# Antibody Fv variants against a haloarchaeal Tat signal sequence protein

The target is a Haloferacaceae protein annotated as a Tat (twin-arginine translocation) pathway signal sequence, or possibly one domain of it.

Target sequence: MNRRRFLAALPLGFATGCLGASPFAPNPHPKRVFVAQVDPLPEEFEFRIDAEVRTETVTDDHPATLVLTATNGGDARPVSVATGKCSPFNRSRGRSDGGGLWLYRAGAEPGERPRNRWTRGGDGVRTHPAYGCAMREWAAGETRTYEYGVWDDERTDGYYEPGWYRWRLPVRVGTGEDEREAAWFLKLRVVDAE

Starting Fv, numbered sequentially along each chain: VH: EVQLVESGGGLVQPGGSLRLSCAASGFNFIFYDTHWVRQAPGKGLEWVASISGFNFDTSYADSVKGRFTISADTSKNTAYLQMNSLRAEDTAVYYCARKHLFKFVTNKNKNPFYWGQGTLVTVSS VL: DIQMTQSPSSLSASVGDRVTITCRASQSIDNELAWYQQKPGKAPKLLIYSASILGSGVPSRFSGSRSGTDFTLTISSLQPEDFATYYCQQDYDLRWTFGQGTKVEIK

Structure prediction before any mutation:
Amino acid sequence: MNRRRFLAALPLGFATGCLGASPFAPNPHPKRVFVAQVDPLPEEFEFRIDAEVRTETVTDDHPATLVLTATNGGDARPVSVATGKCSPFNRSRGRSDGGGLWLYRAGAEPGERPRNRWTRGGDGVRTHPAYGCAMREWAAGETRTYEYGVWDDERTDGYYEPGWYRWRLPVRVGTGEDEREAAWFLKLRVVDAE
Amino acid sequence: EVQLVESGGGLVQPGGSLRLSCAASGFNFIFYDTHWVRQAPGKGLEWVASISGFNFDTSYADSVKGRFTISADTSKNTAYLQMNSLRAEDTAVYYCARKHLFKFVTNKNKNPFYWGQGTLVTVSS
Amino acid sequence: DIQMTQSPSSLSASVGDRVTITCRASQSIDNELAWYQQKPGKAPKLLIYSASILGSGVPSRFSGSRSGTDFTLTISSLQPEDFATYYCQQDYDLRWTFGQGTKVEIK
């Protein structure tokens, strides 16, 4: 449903001078999203992932945005940081632990947005690819940046419910007998903004 | 060596409950998806449920949804299948299987899929 | 759910024969398909993953291929130990689905 059409339908009871603008359509409490905690990989991995919420607020015009910056601090070597096409939280792996939020890569089209909310719409069966990334060489010092929209989880009641949301990111470095795996952790916090 | 061992099968009456266990050694639970797959006598393989070690997301076959619950205890390297309201058609060998989140294999002695030997569940009066 | 249509349901063959089993997915699953061998009373054994990659310890007479949503398991020269039931399985989705199985019997 188009929010502009709701805004055009003013109730007669709001004609008094105490309101300068339309008391219109849903006024979801603005939400703020920010990084609460990062648990880095073990130091011997020599691989760092930094997290920043670039756009903290959730509004009708945009979701919050998260930027992950991954850096190979070691020698050139194979590293896998994710599922799918070698990016963190790609495809079906962006749902927070236990649900509540989704991370969608910039440029992804997760689906229709009912009522202009940042919640994937539709009632079809969701296909969630489970495959992992092919191993990729990372040069010494190579840095990659990944940007995500932080969306509400359509499988959870409410809308950006205040609380803490956690993600795990499995990382593999090396090959053969030198192969090592560990998890990187991210905790985001959602609050009502005002 | 990587191994999966199922246990908890047995004979149970319709409407009863059982809890199956899948104990694992040689792997870190958070890097695998764990699945239960069953096979009725003389029949093919039927996926039952899964839990991701990645984020504990769960999925269930329609035939068991609402009756079965998959869970895990990472400190024990063990996945569980709680089966309630059992029916005769649930009679099967139940296999635990796991798939590594990273499908590529760089160690020639590893596969991305591993299976246990199965445990028999019989539901009859 | 993604449906896997496997054929034939059974076949008879002699030692030394070339055997071909096919599996069709109801939608694109990329190369996310595995083949298993199962003998009576035993767990499934991985043969092929990612449509064409041979599992660890699997003899080279087994091979897999893909054309679009059609997948093929080939046994180039059937051996006595290959008389078993074979299953395809998509792992594109956490909700795994299997083909109905192909029983390979001695002629």

All structures and binding effects here are computed estimates that only experiments could confirm.

## 1. Heavy-chain Phe54Ser

Phe54Ser, in CDR-H2, is predicted to be beneficial. Phenylalanine packs against target Phe89, Arg93, Arg168 and Pro170. Serine keeps only the Pro170 contact and a backbone hydrogen bond to Arg168, while heavy-chain Asn55 leaves target Asp97. A gain despite less contact suggests that the ring crowds this site. The variant becomes the working design.

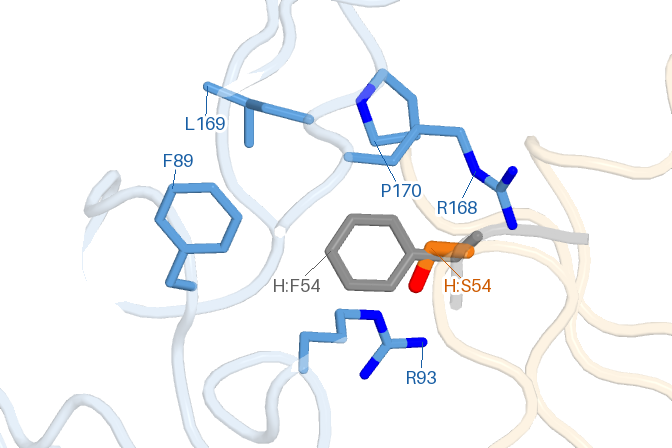
Heavy-chain Phe54Ser near target Phe89, Arg93, Arg168 and Pro170, with the old side chain gray, the new one orange and target residues blue. In every panel, a dashed line is a polar contact in that particular model; the text follows the consensus of the predictions, so the two can differ.

## 2. Light-chain Asp30Tyr

Asp30Tyr, in CDR-L1, is predicted to be neutral. Neither residue makes steady contact with the target, which probably explains why trading a charge for a ring matters so little. Asp30 stays.

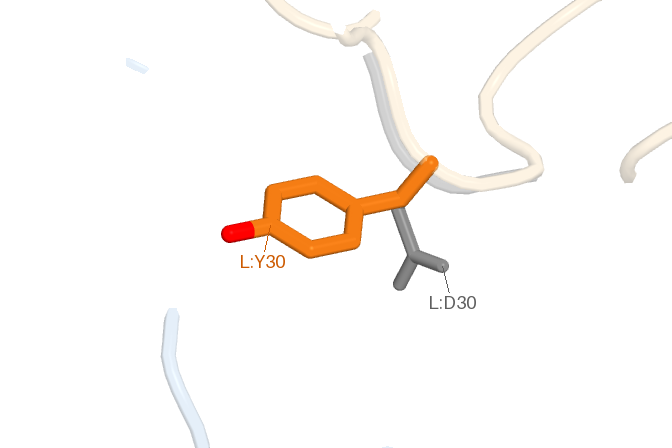
Light-chain Asp30Tyr, with the old binder laid onto the new pose and no target residue close enough to draw.

## 3. Heavy-chain Phe31Ile + light-chain Tyr92Leu

Phe31Ile + Tyr92Leu scores far below the working design. In CDR-H1, Phe31 rests on target Pro170 and Glu181, whereas isoleucine reaches only Pro170. In CDR-L3, Tyr92 grazes target Arg91, His128 and Tyr131; leucine packs on Arg91 and hydrogen-bonds to it through its backbone. Light-chain Asp93 also gains a hydrogen bond to target Ser92. Losing the Phe31 ring may outweigh these gains, but the changes cannot be separated, and neither is kept.

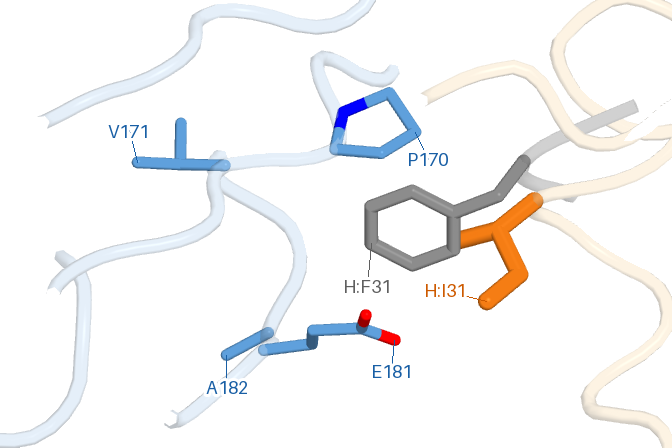
Heavy-chain Phe31Ile near target Pro170, Val171, Glu181 and Ala182.

## 4. Heavy-chain Asp57Pro

Asp57Pro, in CDR-H2, is expected to reduce affinity sharply. Aspartate forms salt bridges with target Arg95 and Arg155, while the proline variant has no reliable pose. Proline offers those arginines no polar side chain and may distort the loop. It is discarded.

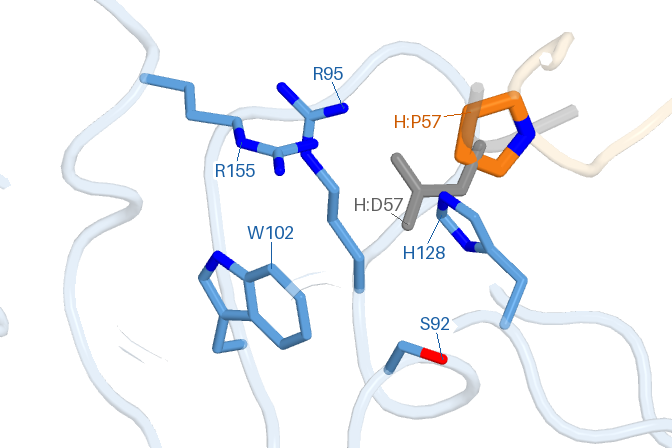
Heavy-chain Asp57Pro near target Ser92, Arg95, Trp102 and Arg155.

## 5. Heavy-chain Gly53Tyr

With Gly53Tyr, the Fv is predicted to bind worse. This CDR-H2 glycine hydrogen-bonds through its backbone to target Arg168, which tyrosine only brushes. A bulky side chain may hinder the backbone's close approach, and glycine is retained.

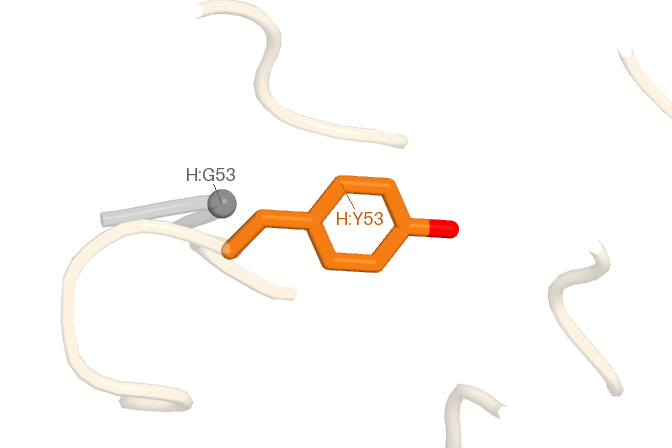
Heavy-chain Gly53Tyr, with no target residue close enough to draw.

## 6. Heavy-chain Phe31Asn

Phe31Asn is predicted to be very harmful and is dropped. The variant cannot be placed confidently on the target. A small polar amide is probably a poor substitute for the ring that covers target Pro170 and Glu181.

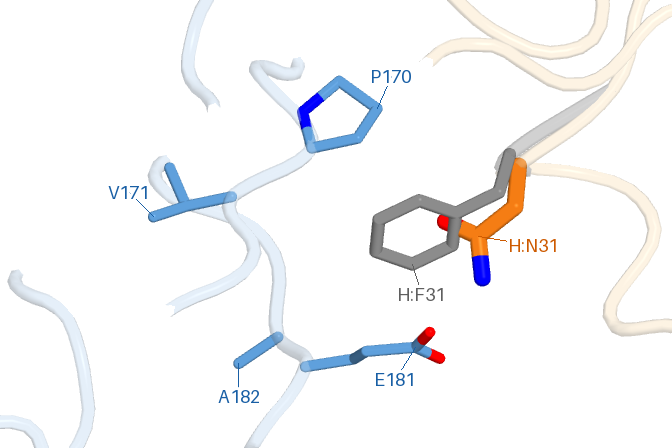
Heavy-chain Phe31Asn, laid onto the earlier design's pose, near target Pro170, Val171, Glu181 and Ala182.

## 7. Heavy-chain Asn55Asp + Phe102Tyr

Asn55Asp + Phe102Tyr is predicted to be strongly deleterious. In the working design, Asn55 in CDR-H2 hydrogen-bonds to the backbone of target Ser92 and Arg95, and Phe102 in CDR-H3 packs against target Ser80, Ala82, Pro170 and Arg172. The variant's pose is too uncertain to show which change is responsible. The pair is set aside.

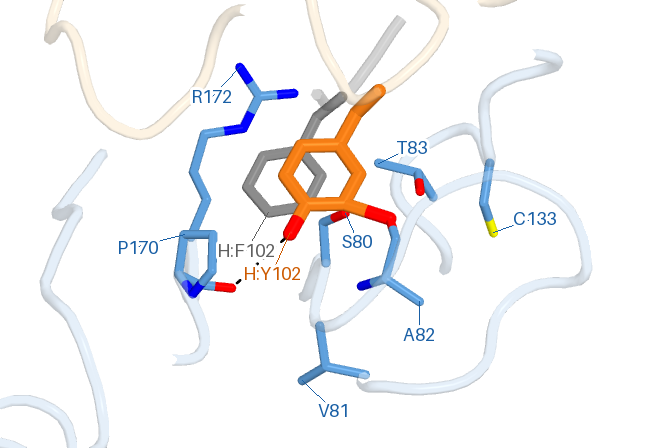
Heavy-chain Phe102Tyr near target Ser80, Val81, Ala82, Thr83, Pro170 and Arg172.

## 8. Heavy-chain Phe104Gly

Phe104Gly, in CDR-H3, is expected to reduce affinity greatly. The ring lies against target Ala134 and Met135, whereas glycine scarcely reaches Ala134. Heavy-chain Phe102 gains contact with target Glu181, but heavy-chain Leu101 leaves target Pro170. Removing this hydrophobic anchor probably loosens the loop, so Phe104 remains.

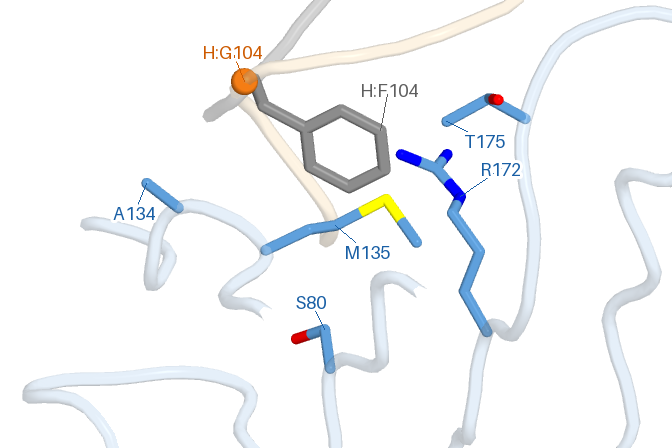
Heavy-chain Phe104Gly near target Ser80, Ala134, Met135 and Arg172.

## 9. Heavy-chain Leu101Glu

The Leu101Glu variant scores far below the working design and is not kept. Leucine, in CDR-H3, packs on target Thr83 and Pro170. Glutamate instead lies against target Arg93 and forms a salt bridge with it, while heavy-chain Gly53 loses its bond to target Arg168. The new charge pair apparently cannot replace nonpolar packing at Pro170.

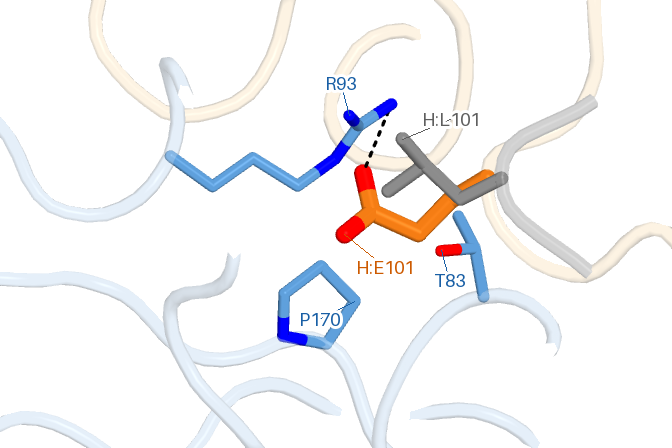
Heavy-chain Leu101Glu near target Thr83, Arg93 and Pro170.

## 10. Heavy-chain Phe31Val + Lys99Gln

Phe31Val + Lys99Gln is predicted to bind much worse. Valine still touches target Pro170 and Glu181, neither residue at CDR-H3 position 99 makes steady contact, and heavy-chain Phe56 gains packing on target Asp97. These contacts do not explain the loss. Neither change is carried forward.

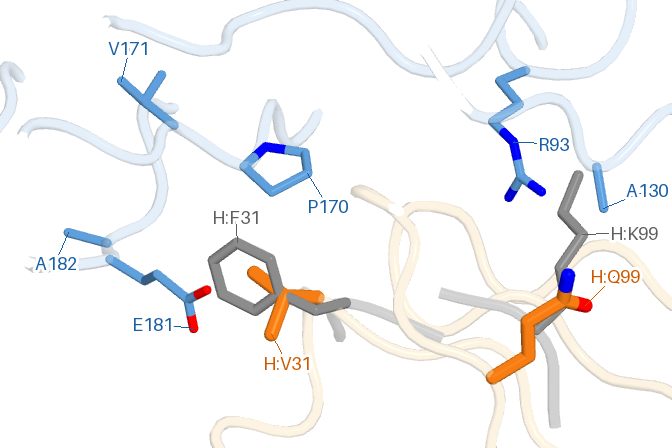
Heavy-chain Phe31Val + Lys99Gln near target Arg93, Ala130, Pro170 and Glu181.

## 11. Heavy-chain Phe31Leu

A large drop in affinity is expected from Phe31Leu, which is discarded. No dependable pose emerges, although leucine is also hydrophobic. Together with the other Phe31 variants, this suggests that target Pro170 and Glu181 favor the reach and flat face of an aromatic ring.

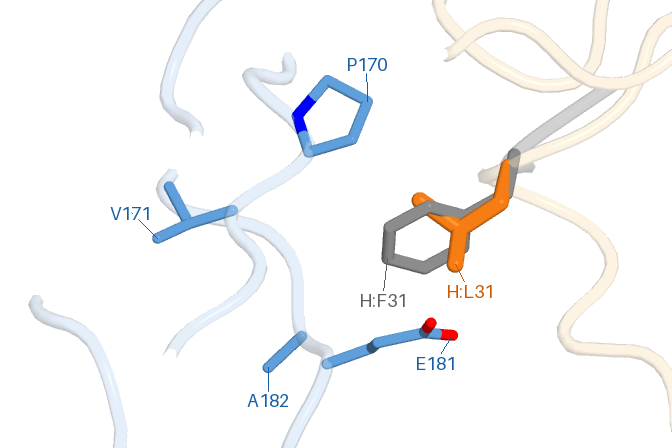
Heavy-chain Phe31Leu near target Pro170, Val171, Glu181 and Ala182.

## 12. Heavy-chain Asn55Trp

Asn55Trp is predicted to be highly harmful. Tryptophan trades asparagine's bonds to the target Ser92 and Arg95 backbone for one to the Arg93 backbone, and packs on Thr83, Arg93 and Pro170. Heavy-chain Ser54 and Asp57 gain packing on target Arg168 and His128, respectively. However, heavy-chain Asp33 and Asp57 lose their respective salt bridges to target Arg93 and Arg95, and heavy-chain Gly53 loses its bond to target Arg168. The indole appears to disrupt a polar network that asparagine fits, so Asn55 stays.

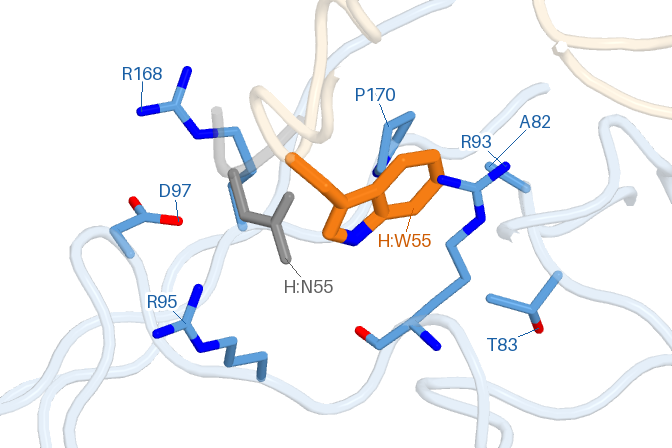
Heavy-chain Asn55Trp near target Thr83, Arg93, Arg95 and Pro170.

## 13. Heavy-chain Phe102Tyr

On its own, Phe102Tyr is predicted to be helpful. Its packing shifts from target Ser80, Ala82, Pro170 and Arg172 to the Ser80–Thr83 stretch, and it hydrogen-bonds to the backbone of Val81 and Pro170. Heavy-chain Asn28 gains a hydrogen bond to target Glu181, while heavy-chain Ile30 and Phe104 gain packing on target Pro170 and Pro78, respectively.

The hydroxyl probably satisfies backbone polar groups beside the ring. The result also implicates Asn55Asp in variant 7, plausibly because aspartate cannot donate hydrogen bonds as asparagine does. Tyr102 joins the working design.

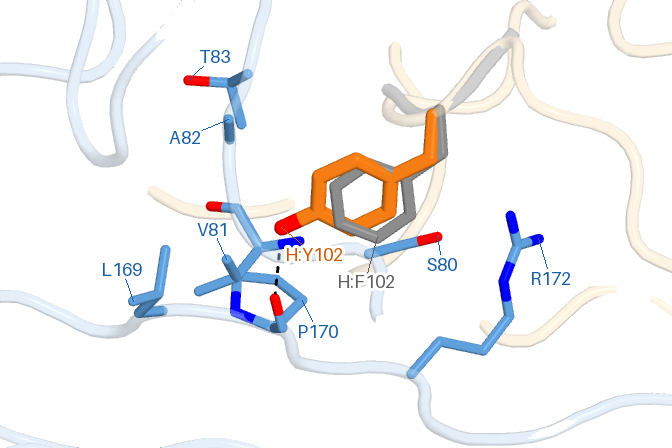
Heavy-chain Phe102Tyr near target Ser80, Val81, Ala82, Thr83 and Pro170.

## 14. Heavy-chain Asn28Tyr

Asn28Tyr, in CDR-H1, is predicted to bind far worse and is dropped. Asparagine hydrogen-bonds to target Glu181, whereas the variant has no trustworthy pose. Tyrosine may be too long to make the same bond.

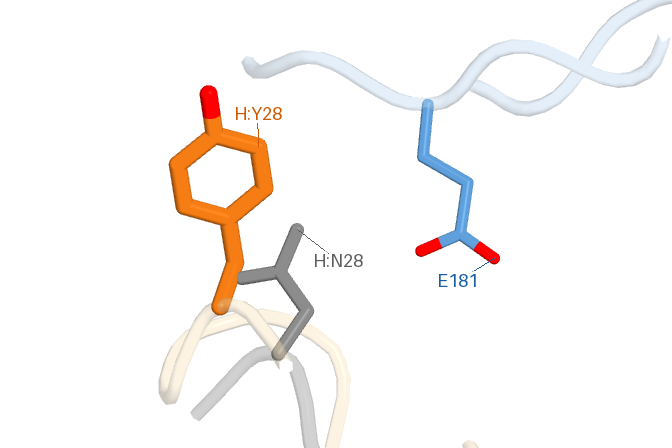
Heavy-chain Asn28Tyr near target Glu181.

## 15. Heavy-chain Ile30Gln

Ile30Gln, also in CDR-H1, is expected to reduce affinity substantially. Isoleucine packs on target Pro170, and the glutamine variant's placement is uncertain. A polar amide probably suits the proline ring poorly. Ile30 is retained.

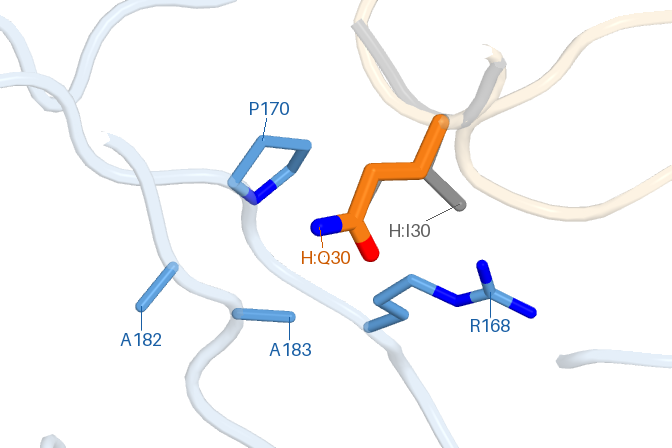
Heavy-chain Ile30Gln near target Arg168, Pro170, Ala182 and Ala183.

## 16. Heavy-chain Ser54Leu + light-chain Tyr92Leu

Ser54Leu + Tyr92Leu scores far below the working design. Leu54 keeps serine's contacts and adds packing on target Thr83, Arg93 and Arg168. Leu92 still packs on target Arg91 but lacks the backbone bond that Tyr92 now makes there. Light-chain Glu32 gains contact with target Lys85, and light-chain Asp93 a salt bridge to target Arg93.

Meanwhile, heavy-chain Asn28, Phe31 and Leu101 lose target Glu181, Val171 and Pro170, respectively. Crowding at position 54 would agree with variant 1, but Tyr92Leu may contribute. Neither change is kept.

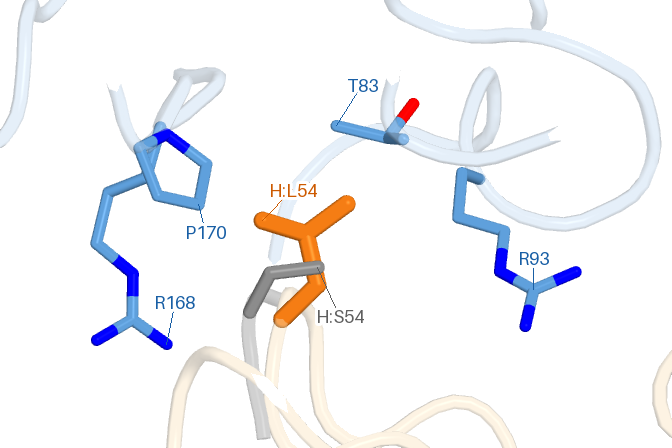
Heavy-chain Ser54Leu near target Thr83, Arg93, Arg168 and Pro170.

## 17. Heavy-chain Asp57Tyr + Leu101Ile

Asp57Tyr + Leu101Ile is expected to enhance affinity, and both changes are adopted. Tyr57 gives up aspartate's salt bridges, packs against target Ser92, Arg95, Trp102 and Arg155, and hydrogen-bonds to Arg155. Ile101 preserves leucine's current packing on target Arg93 and Pro170.

Heavy-chain Ile30 gains contact with target Ala183, light-chain Tyr92 forms a backbone bond with target Ala130, and heavy-chain Lys99 no longer crowds the like-charged target Arg93. Heavy-chain Tyr102 loses its bond to target Val81, and light-chain Glu32 its salt bridge to target Arg91. Aromatic rings pack well against arginine and tryptophan, making Tyr57 a plausible contributor, though neither change is isolated.

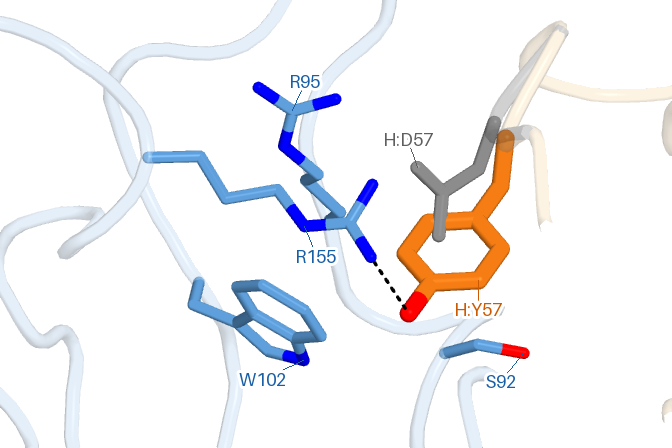
Heavy-chain Asp57Tyr near target Ser92, Arg95, Trp102 and Arg155.

## Final design

The best design carries heavy-chain Phe54Ser + Asp57Tyr + Leu101Ile + Phe102Tyr. It is predicted to bind far better than the starting Fv, with a confidently modelled interface.

Final sequence: VH: EVQLVESGGGLVQPGGSLRLSCAASGFNFIFYDTHWVRQAPGKGLEWVASISGSNFYTSYADSVKGRFTISADTSKNTAYLQMNSLRAEDTAVYYCARKHIYKFVTNKNKNPFYWGQGTLVTVSS VL: DIQMTQSPSSLSASVGDRVTITCRASQSIDNELAWYQQKPGKAPKLLIYSASILGSGVPSRFSGSRSGTDFTLTISSLQPEDFATYYCQQDYDLRWTFGQGTKVEIK

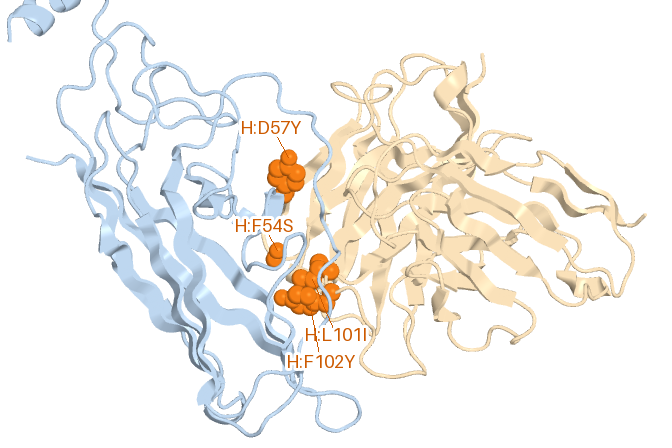
The final complex, with the target pale blue, the binder pale orange and the changed side chains as orange spheres.

## What the predictions favor

The predictions favor nonpolar heavy-chain surfaces around target Pro170: isoleucine at 30, phenylalanine at 31, and leucine or isoleucine at 101. Heavy-chain Tyr102 adds a ring with hydrogen-bonding capacity, and Phe104 covers target Ala134 and Met135.

Near target Arg168, small residues are preferred at heavy-chain 53 and 54. Asparagine suits heavy-chain 55, against the target Ser92 and Arg95 backbone, and 28, against target Glu181. Heavy-chain 57 need not be acidic, since tyrosine also engages target Arg95 and Arg155. In the final model, heavy-chain Asp33 pairs with target Arg93 and CDR-L3 lies along target Thr127–Tyr131, although these roles are largely untested.

On the heavy chain, the predictions argue against removing the rings at 31 or 104, adding bulk at 28 or 53–55, placing polar side chains at 30 or 101, or introducing aspartate at 55 or proline at 57. A new contact appears to be worth little when it displaces the packing and hydrogen bonds around it.